Q: The target is an XRE family transcriptional regulator from Bacillota.

Target sequence: MIKTKNISEMLTSLIEEYRFNKNTLSKYLEITEETIDGVVMGNVECLLDDPALRLKILSKAGFLYFGAIEDKDRQLSGFLEVLVSYHGISKLTIAKMAGVEENDIDRLLVNPPEKIEIEVKYKIAVTVMELRFWLKDCESPI

Starting minibinder: GYIDDYIDFQFEAAIESLQKDPDLSKKEIFEHLIDFFYDFFKYMGMPKSYDETIEIVKELLRKHDLEEYIKEQ

The predicted pose of the binder on its target:
Amino acid sequence: MIKTKNISEMLTSLIEEYRFNKNTLSKYLEITEETIDGVVMGNVECLLDDPALRLKILSKAGFLYFGAIEDKDRQLSGFLEVLVSYHGISKLTIAKMAGVEENDIDRLLVNPPEKIEIEVKYKIAVTVMELRFWLKDCESPI
Amino acid sequence: GYIDDYIDFQFEAAIESLQKDPDLSKKEIFEHLIDFFYDFFKYMGMPKSYDETIEIVKELLRKHDLEEYIKEQ
């Protein structure tokens, strides 16, 4: 079970442990670097006093943080699930674009994901990345 | 799976953040959780209706032994 972290702990880890660029993080979170520094120091409710805004920032930081700490096979499985189940991109299409068998996609979609050859997994992972990147206008809006 | 674990992670972080605010009632916390997860699912690319989100938040509250936050309609 992944240990729960607050917004201060997540931002601290992203900056100090994962060396995330603070300027980029500021743009992503839509808050100033000064506000990030204050939140890292523990001044959360004072600087982010609107609960709705505070939760939005927490959620966005959480996407980066959880993505950094979670098992990569599980992460790949989750991205595949979103593409197949919510964006209408078939398992066959992904398999054809990746140059793999459709059954390889099925193996990654079971819980927990099955172990498959690293070269096959790499091809699928690159294809998932490209589809996410190039088809972002065809995804549900945030 | 990964998605379910992430939902639990976000729920635990969200409820902790909301509980630290002394001016929020349990009803307001419930309402903030609904709005939060409604936007969260849209951001994930897995949109849910508002009604579906209400039921998901109720189930998360039950799973985490926080049934007192649920209000009957």
């Amino acid at each position: 079970m992944i240990k729960t972290k607050n917004i201060s702990e997540m931002l601290t880890s992203l900056i100090e442990e994962y060396r995330f660029n603070k300027n980029t993080l500021s743009k992503y979170l839509e808050i100033t670097e000064e506000t990030i520094d204050g939140v890292v120091m523990g001044n959360v409710e004072c600087l982010l006093d609107d609960p709705a805004l505070r939760l939005k920032i927490l959620s966005k930081a959480g996407f980066l943080y959880f993505g950094a700490i979670e098992d990569k096979d599980r992460q790949l499985s989750g991205f595949l699930e979103v593409l197949v189940s919510y964006h209408g991109i078939s398992k066959l299409t992904i398999a054809k674009m990746a140059g793999v068998e459709e059954n390889d996609i099925d193996r990654l979609l079971v819980n927990p994901p099955e172990k498959i050859e690293i070269e096959v997994k790499y091809k699928i992972a690159v294809t998932v990345m490209e589809l996410r990147f190039w088809l972002k206008d065809c995804e549900s809006p945030i | 799976g990964y998605i379910d674990d992430y939902i639990d992670f976000q729920f635990e972080a969200a409820i902790e953040s909301l509980q630290k605010d002394p001016d929020l009632s349990k009803k307001e916390i419930f309402e903030h959780l609904i709005d939060f997860f409604y936007d969260f699912f849209k951001y994930m690319g897995m949109p849910k209706s508002y009604d579906e989100t209400i039921e998901i938040v109720k189930e998360l509250l039950r799973k985490h032994d926080l049934e007192e936050y649920i209000k009957e309609q």

Every structure and effect discussed here is a prediction, and none rests on measured binding. What does E16D do?

A: Computed binding holds steady. Binder Glu16, in helix 1, only grazes the target's Thr4 and Asn6, and the shorter Asp makes no lasting contact, so little seems at stake.

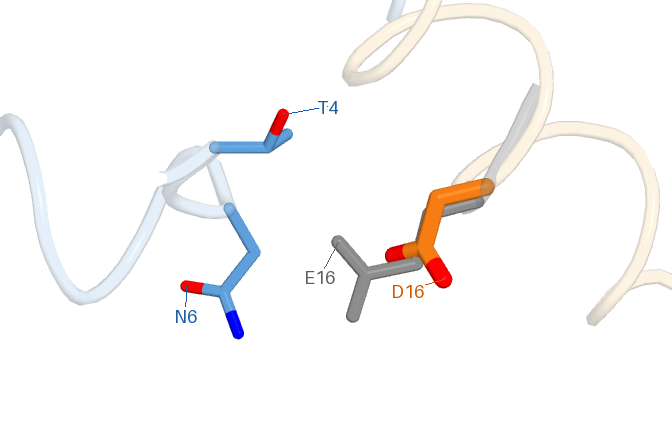
E16D near target Thr4 and Asn6, with the old side chain gray, the new one orange and target residues blue. Each close-up shows one of several predicted models, with close polar atoms joined by dashes; some don't hold up in repeat predictions, and the text doesn't count them.

Q: And E16T+K20R?

A: Again computed binding stays level. Binder Thr16 finds no steady partner, while Arg20 forms a salt bridge with target Glu45, which Lys20 only brushed. Binder Phe9 also loses target Tyr65. The starting design remains the parent.

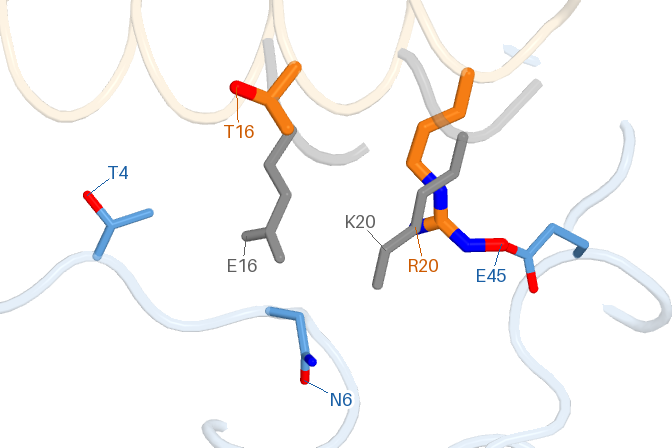
E16T+K20R with target Thr4, Asn6 and Glu45.

Q: What about Q10E+L18T?

A: Computed binding goes down. Binder Gln10 hydrogen-bonds to the backbone of target Ser59; Glu loses that bond, perhaps because it cannot donate one. The smaller Thr18 hardly reaches target Leu55, against which Leu18 rested. The binder shifts position, and either substitution could be responsible.

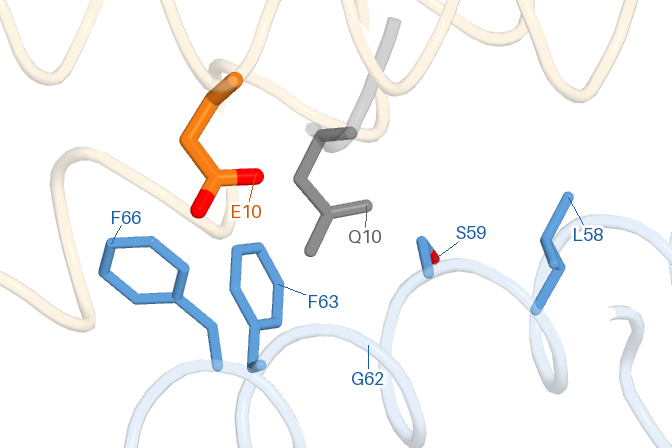
Q10E with target Ser59, Gly62 and Phe66.

Q: How does K48A fare?

A: It leaves computed binding about where it was. Lys48, in a binder loop, gives up a hydrogen bond to target Tyr86, which appears dispensable.

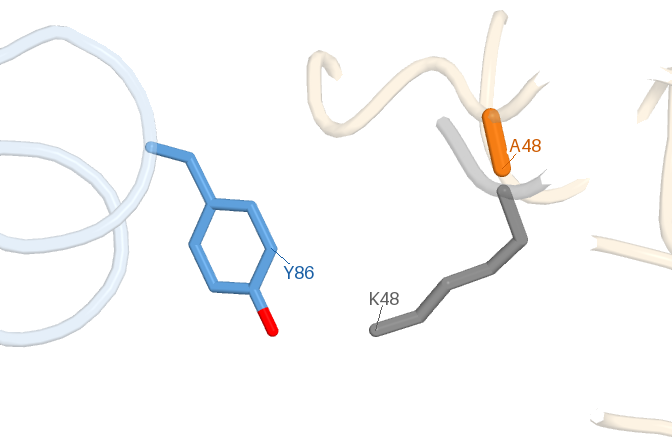
K48A with target Tyr86.

Q: What happens with Y6W?

A: There is no real change in computed binding. Binder Tyr6, in helix 1, lies against target Gly62, Phe63 and Phe66 and hydrogen-bonds to the backbone of the first two. Trp keeps only the contacts with the phenylalanines.

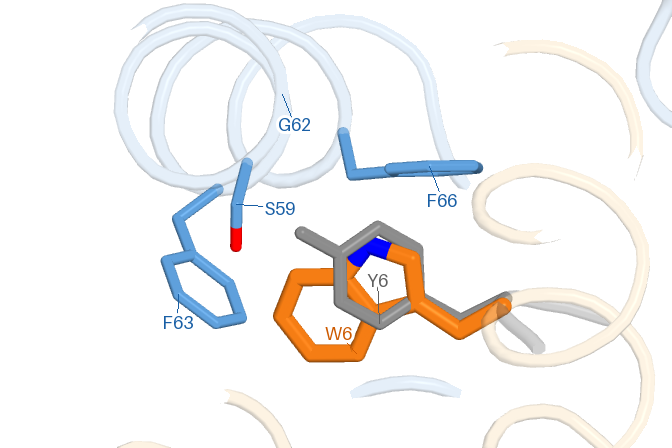
Y6W with target Gly62, Phe63 and Phe66.

Q: And Y6L?

A: Computed binding goes up, and this variant becomes the parent. Leu also keeps target Phe63 and Phe66 without the backbone bonds, while binder Tyr2 gains a hydrogen bond to target Gln75 and binder Ile3 meets target Val82. Leucine's compact, nonpolar shape may let the helix settle better.

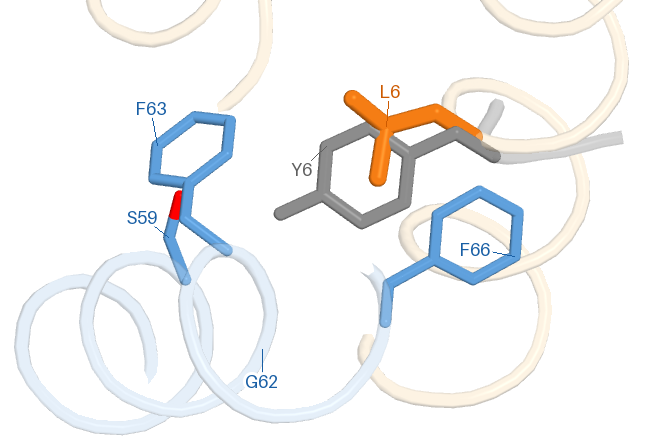
Y6L with target Gly62, Phe63 and Phe66.

Q: What does F9N+E12L do?

A: It sends computed binding down. Binder Phe9 nestles among target Met10, Tyr65 and Phe66, and Glu12 leans on target Thr4; neither replacement holds a contact. Vacating that hydrophobic patch is a plausible cause, though the pair cannot be separated.

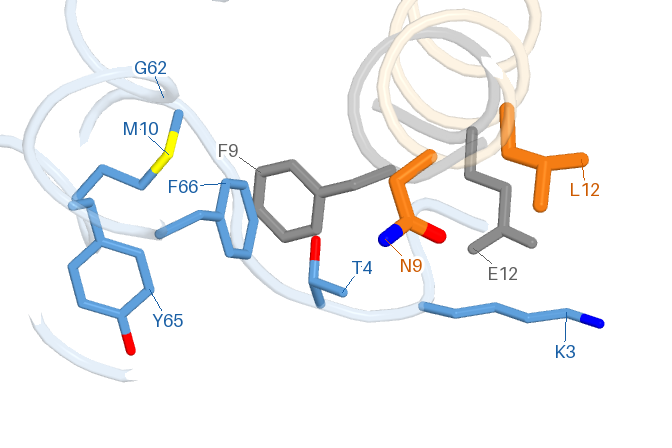
F9N+E12L with target Thr4, Met10, Tyr65 and Phe66.

Q: How about F9K+S17D?

A: Computed binding goes down. Binder Lys9 keeps target Phe66 and forms a salt bridge with Glu70, but leaves Met10 and Tyr65. Binder Asp17 replaces serine's hydrogen bond to target Arg54 with a salt bridge. The added charge pairs may not repay the lost ring.

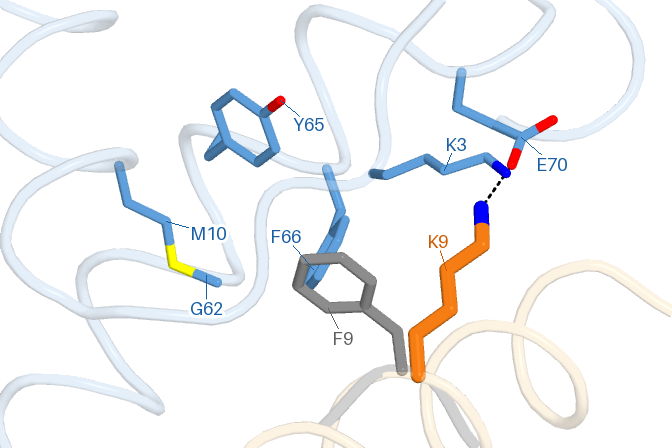
F9K with target Met10, Tyr65, Phe66 and Glu70.

Q: What about L6I?

A: Down goes computed binding, so Leu6 stays. Ile still touches target Phe63 and Phe66, but binder Tyr2 loses its bond to target Gln75, and binder Asp5 sits near the like-charged target Glu70. Branching next to the backbone may suit this helical position less well.

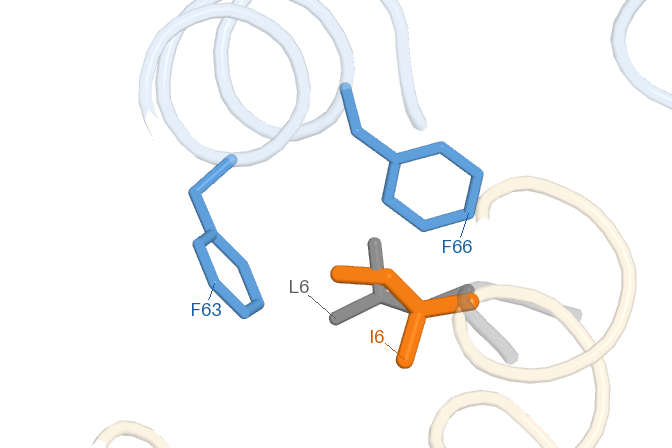
L6I with target Phe63 and Phe66.

Q: And Y43F+P47N?

A: Computed binding is essentially unchanged. In binder helix 2, Phe43 keeps tyrosine's contact with target Phe63 and adds a backbone hydrogen bond to target Lys136. In the following loop, Asn47 largely gives up proline's contacts with target Glu139 and Ile142.

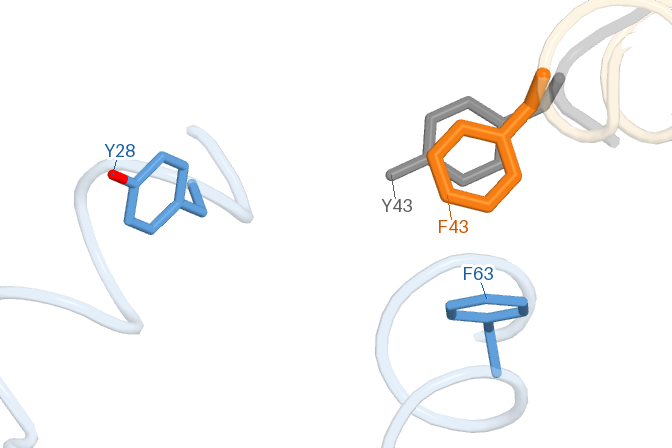
Y43F with target Tyr28 and Phe63.

Q: What does Y43K do?

A: It makes little difference to computed binding. Lys still lies against target Phe63, presumably through its hydrocarbon stem, so binder position 43 seems not to need a ring.

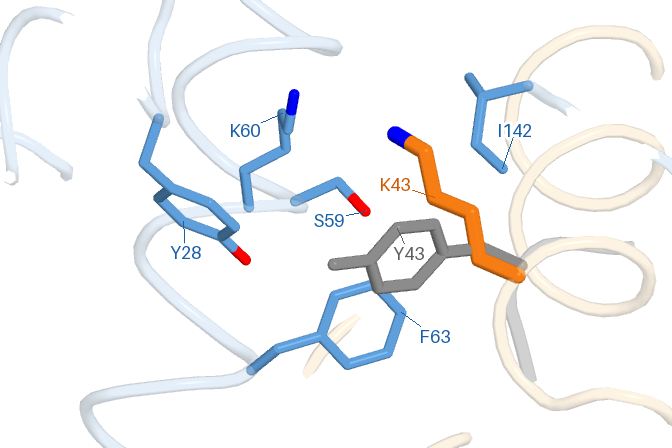
Y43K with target Lys60 and Phe63.

Q: How does S17D+E28Q fare?

A: Computed binding goes up, and both substitutions enter the parent. Binder Asp17 rests against target Arg54 and forms a salt bridge where serine offered a hydrogen bond. Position 28, in binder helix 2, has no steady target contact before or after. The charge pair is the likelier explanation, but no variant isolates it.

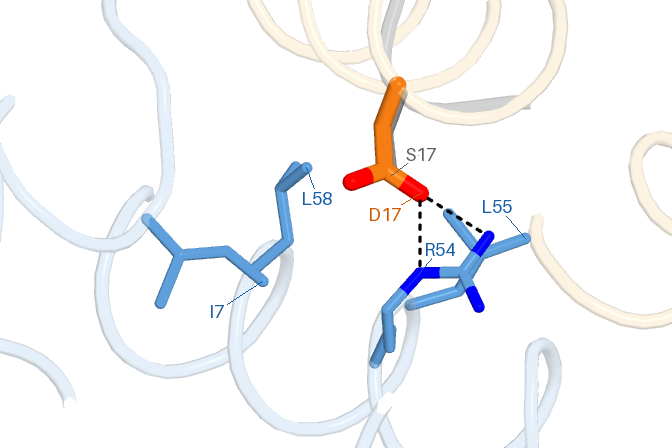
S17D with target Arg54, Leu55 and Leu58.

Q: What happens with F36R+S49T?

A: This pair brings computed binding down. Binder Phe36, in helix 2, covers target Leu55 and Ser59. Arg keeps Leu55 but trades Ser59 for Lys56, a potentially unfavorable positive neighbor. Binder Thr49 just skims target Ile142, where serine had no partner. Neither substitution can be blamed alone.

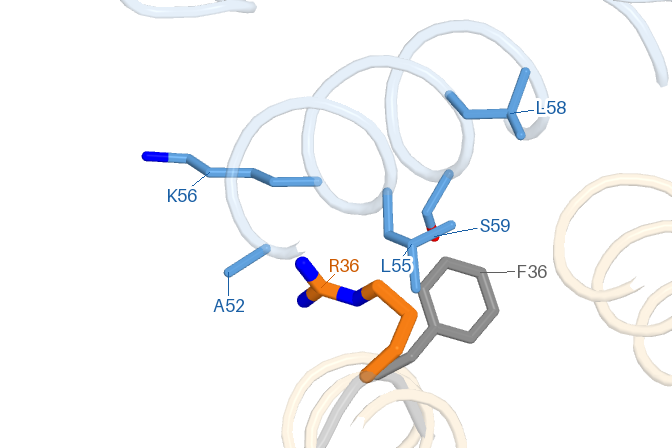
F36R with target Leu55, Lys56 and Ser59.

Q: And F9L+G45D?

A: Computed binding goes down sharply. In this parent, binder Phe9 touches target Ile2, Lys3, Thr4, Met10, Tyr65 and Phe66; Leu retains only Ile2 and Phe66. Replacing a loop glycine that hardly engaged the target, Asp45 hydrogen-bonds to target His87 and the Asp137 backbone, but also approaches that aspartate's negative charge. Both lost packing and repulsion may contribute.

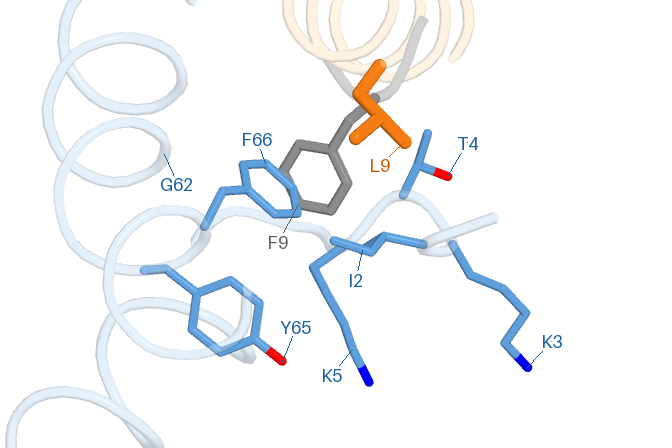
F9L with target Ile2, Thr4, Tyr65 and Phe66.

Q: What about F9R?

A: The drop in computed binding is large. Arg forms a salt bridge with target Glu70 but keeps only Phe66 of the ring's partners, and binder Tyr2 and Leu6 both lose target Phe66. This single substitution suggests that Phe9 anchors helix 1.

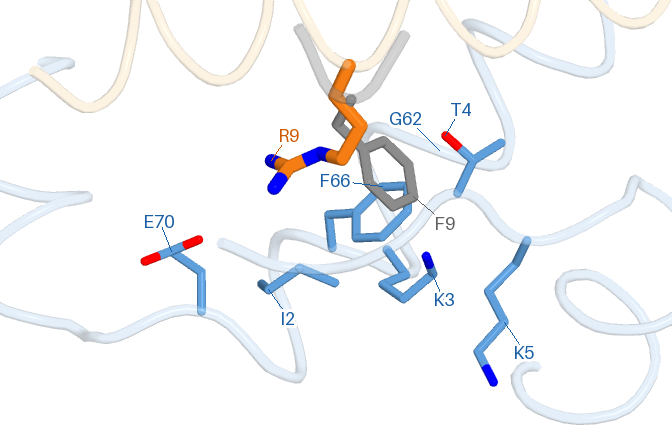
F9R with target Ile2, Thr4, Phe66 and Glu70.

Q: What does I3F do?

A: Computed binding stays about the same. Binder Ile3 touches target Gly78, and Phe extends to Phe79 and Val82 as well. Binder Tyr2 loses Gly78, however, which may offset the gain.

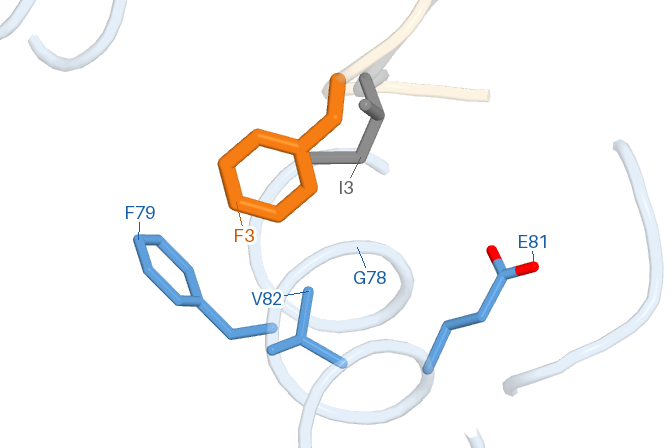
I3F with target Gly78, Phe79 and Val82.

Q: And I3V+A13V?

A: With these, computed binding goes down. Binder Val3 scarcely reaches target Gly78. Val13 keeps alanine's contact with target Leu58, but presses against target Thr4 and loses the backbone hydrogen bond to it. Binder Phe9 loses Thr4 too. Crowding at position 13 is possible, though the shorter Val3 may also matter.

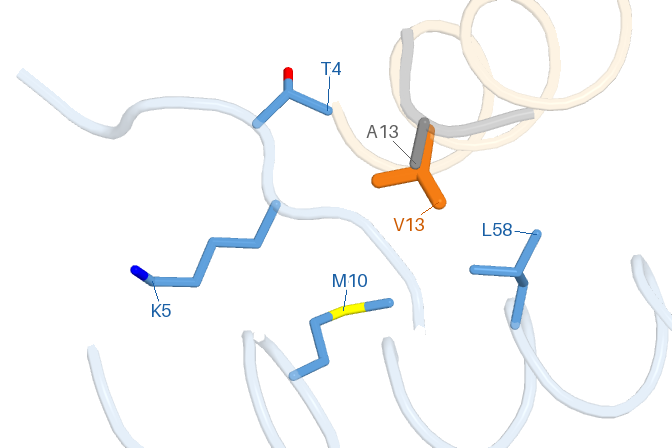
A13V with target Thr4 and Leu58.

Q: How about Q10R?

A: Computed binding goes down. Arg keeps the bond to the target's Ser59 backbone and reaches Gly62 and Phe63, but binder Leu6 loses target Phe63, and binder Tyr2 loses target Phe66 and Gln75. The longer side chain seems to displace useful neighbors.

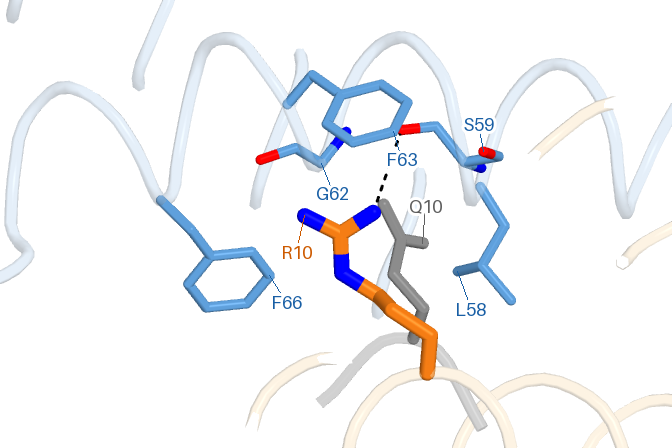
Q10R with target Ser59, Gly62 and Phe63.

Q: What happens with F36M?

A: Computed binding goes up, making this the new parent. Met covers target Leu55 and Ser59 as Phe did, while binder Gln10 gains a hydrogen bond to the Ser59 side chain and binder Phe9 reaches target Lys5. A flexible, uncharged chain may fit more easily here, although the contacts only partly explain the gain.

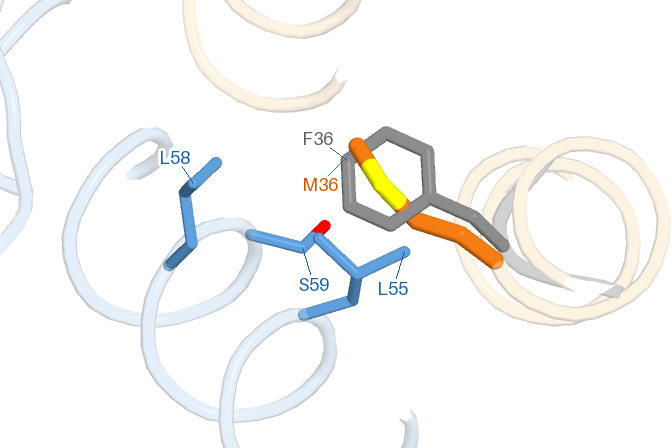
F36M with target Leu55, Leu58 and Ser59.

Q: Which design comes out best overall?

A: The one carrying Y6L+S17D+E28Q+F36M. Its computed binding is far above that of the start, and its interface is predicted with confidence.

Final sequence: GYIDDLIDFQFEAAIEDLQKDPDLSKKQIFEHLIDMFYDFFKYMGMPKSYDETIEIVKELLRKHDLEEYIKEQ

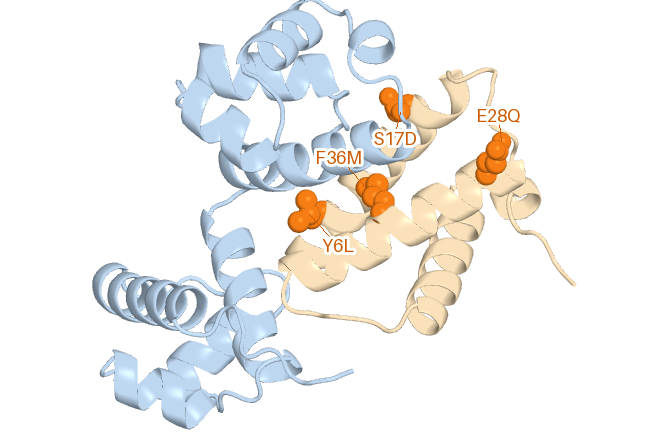
The final complex, with the target pale blue, the binder pale orange and side chains that differ from the start as orange spheres.

Q: What does this target want from a binder?

A: The predictions favor a hydrophobic core with well-placed polar partners. In binder helix 1, Phe9 fills the patch around target Ile2, Met10, Tyr65 and Phe66, and every variant replacing it loses ground. Against target Phe63 and Phe66, Leu6 does better than Tyr, Trp or Ile. In helix 2, Met36 does better than Phe over target Leu55 and Ser59.

Around that core, the favored design bonds binder Tyr2 to target Gln75 and binder Gln10 to target Ser59, with a small Ala13 beside target Thr4 and Leu18 against target Leu55. Acidic binder residues meet the target's arginines: Asp17 and Asp21 at Arg54, and Asp5 at Arg74. Several of these are never varied alone, so their individual worth is uncertain. Binder positions 16, 43 and 48 tolerate the substitutions tried.

The predictions argue against trading the Phe9 ring for a salt bridge, or putting Ile at position 6 or Arg at position 10. Less certainly, they disfavor Glu10, Val13, Arg36 and Asp45 in the binder. Extra contacts appear to bring little when they displace neighbors that already fit.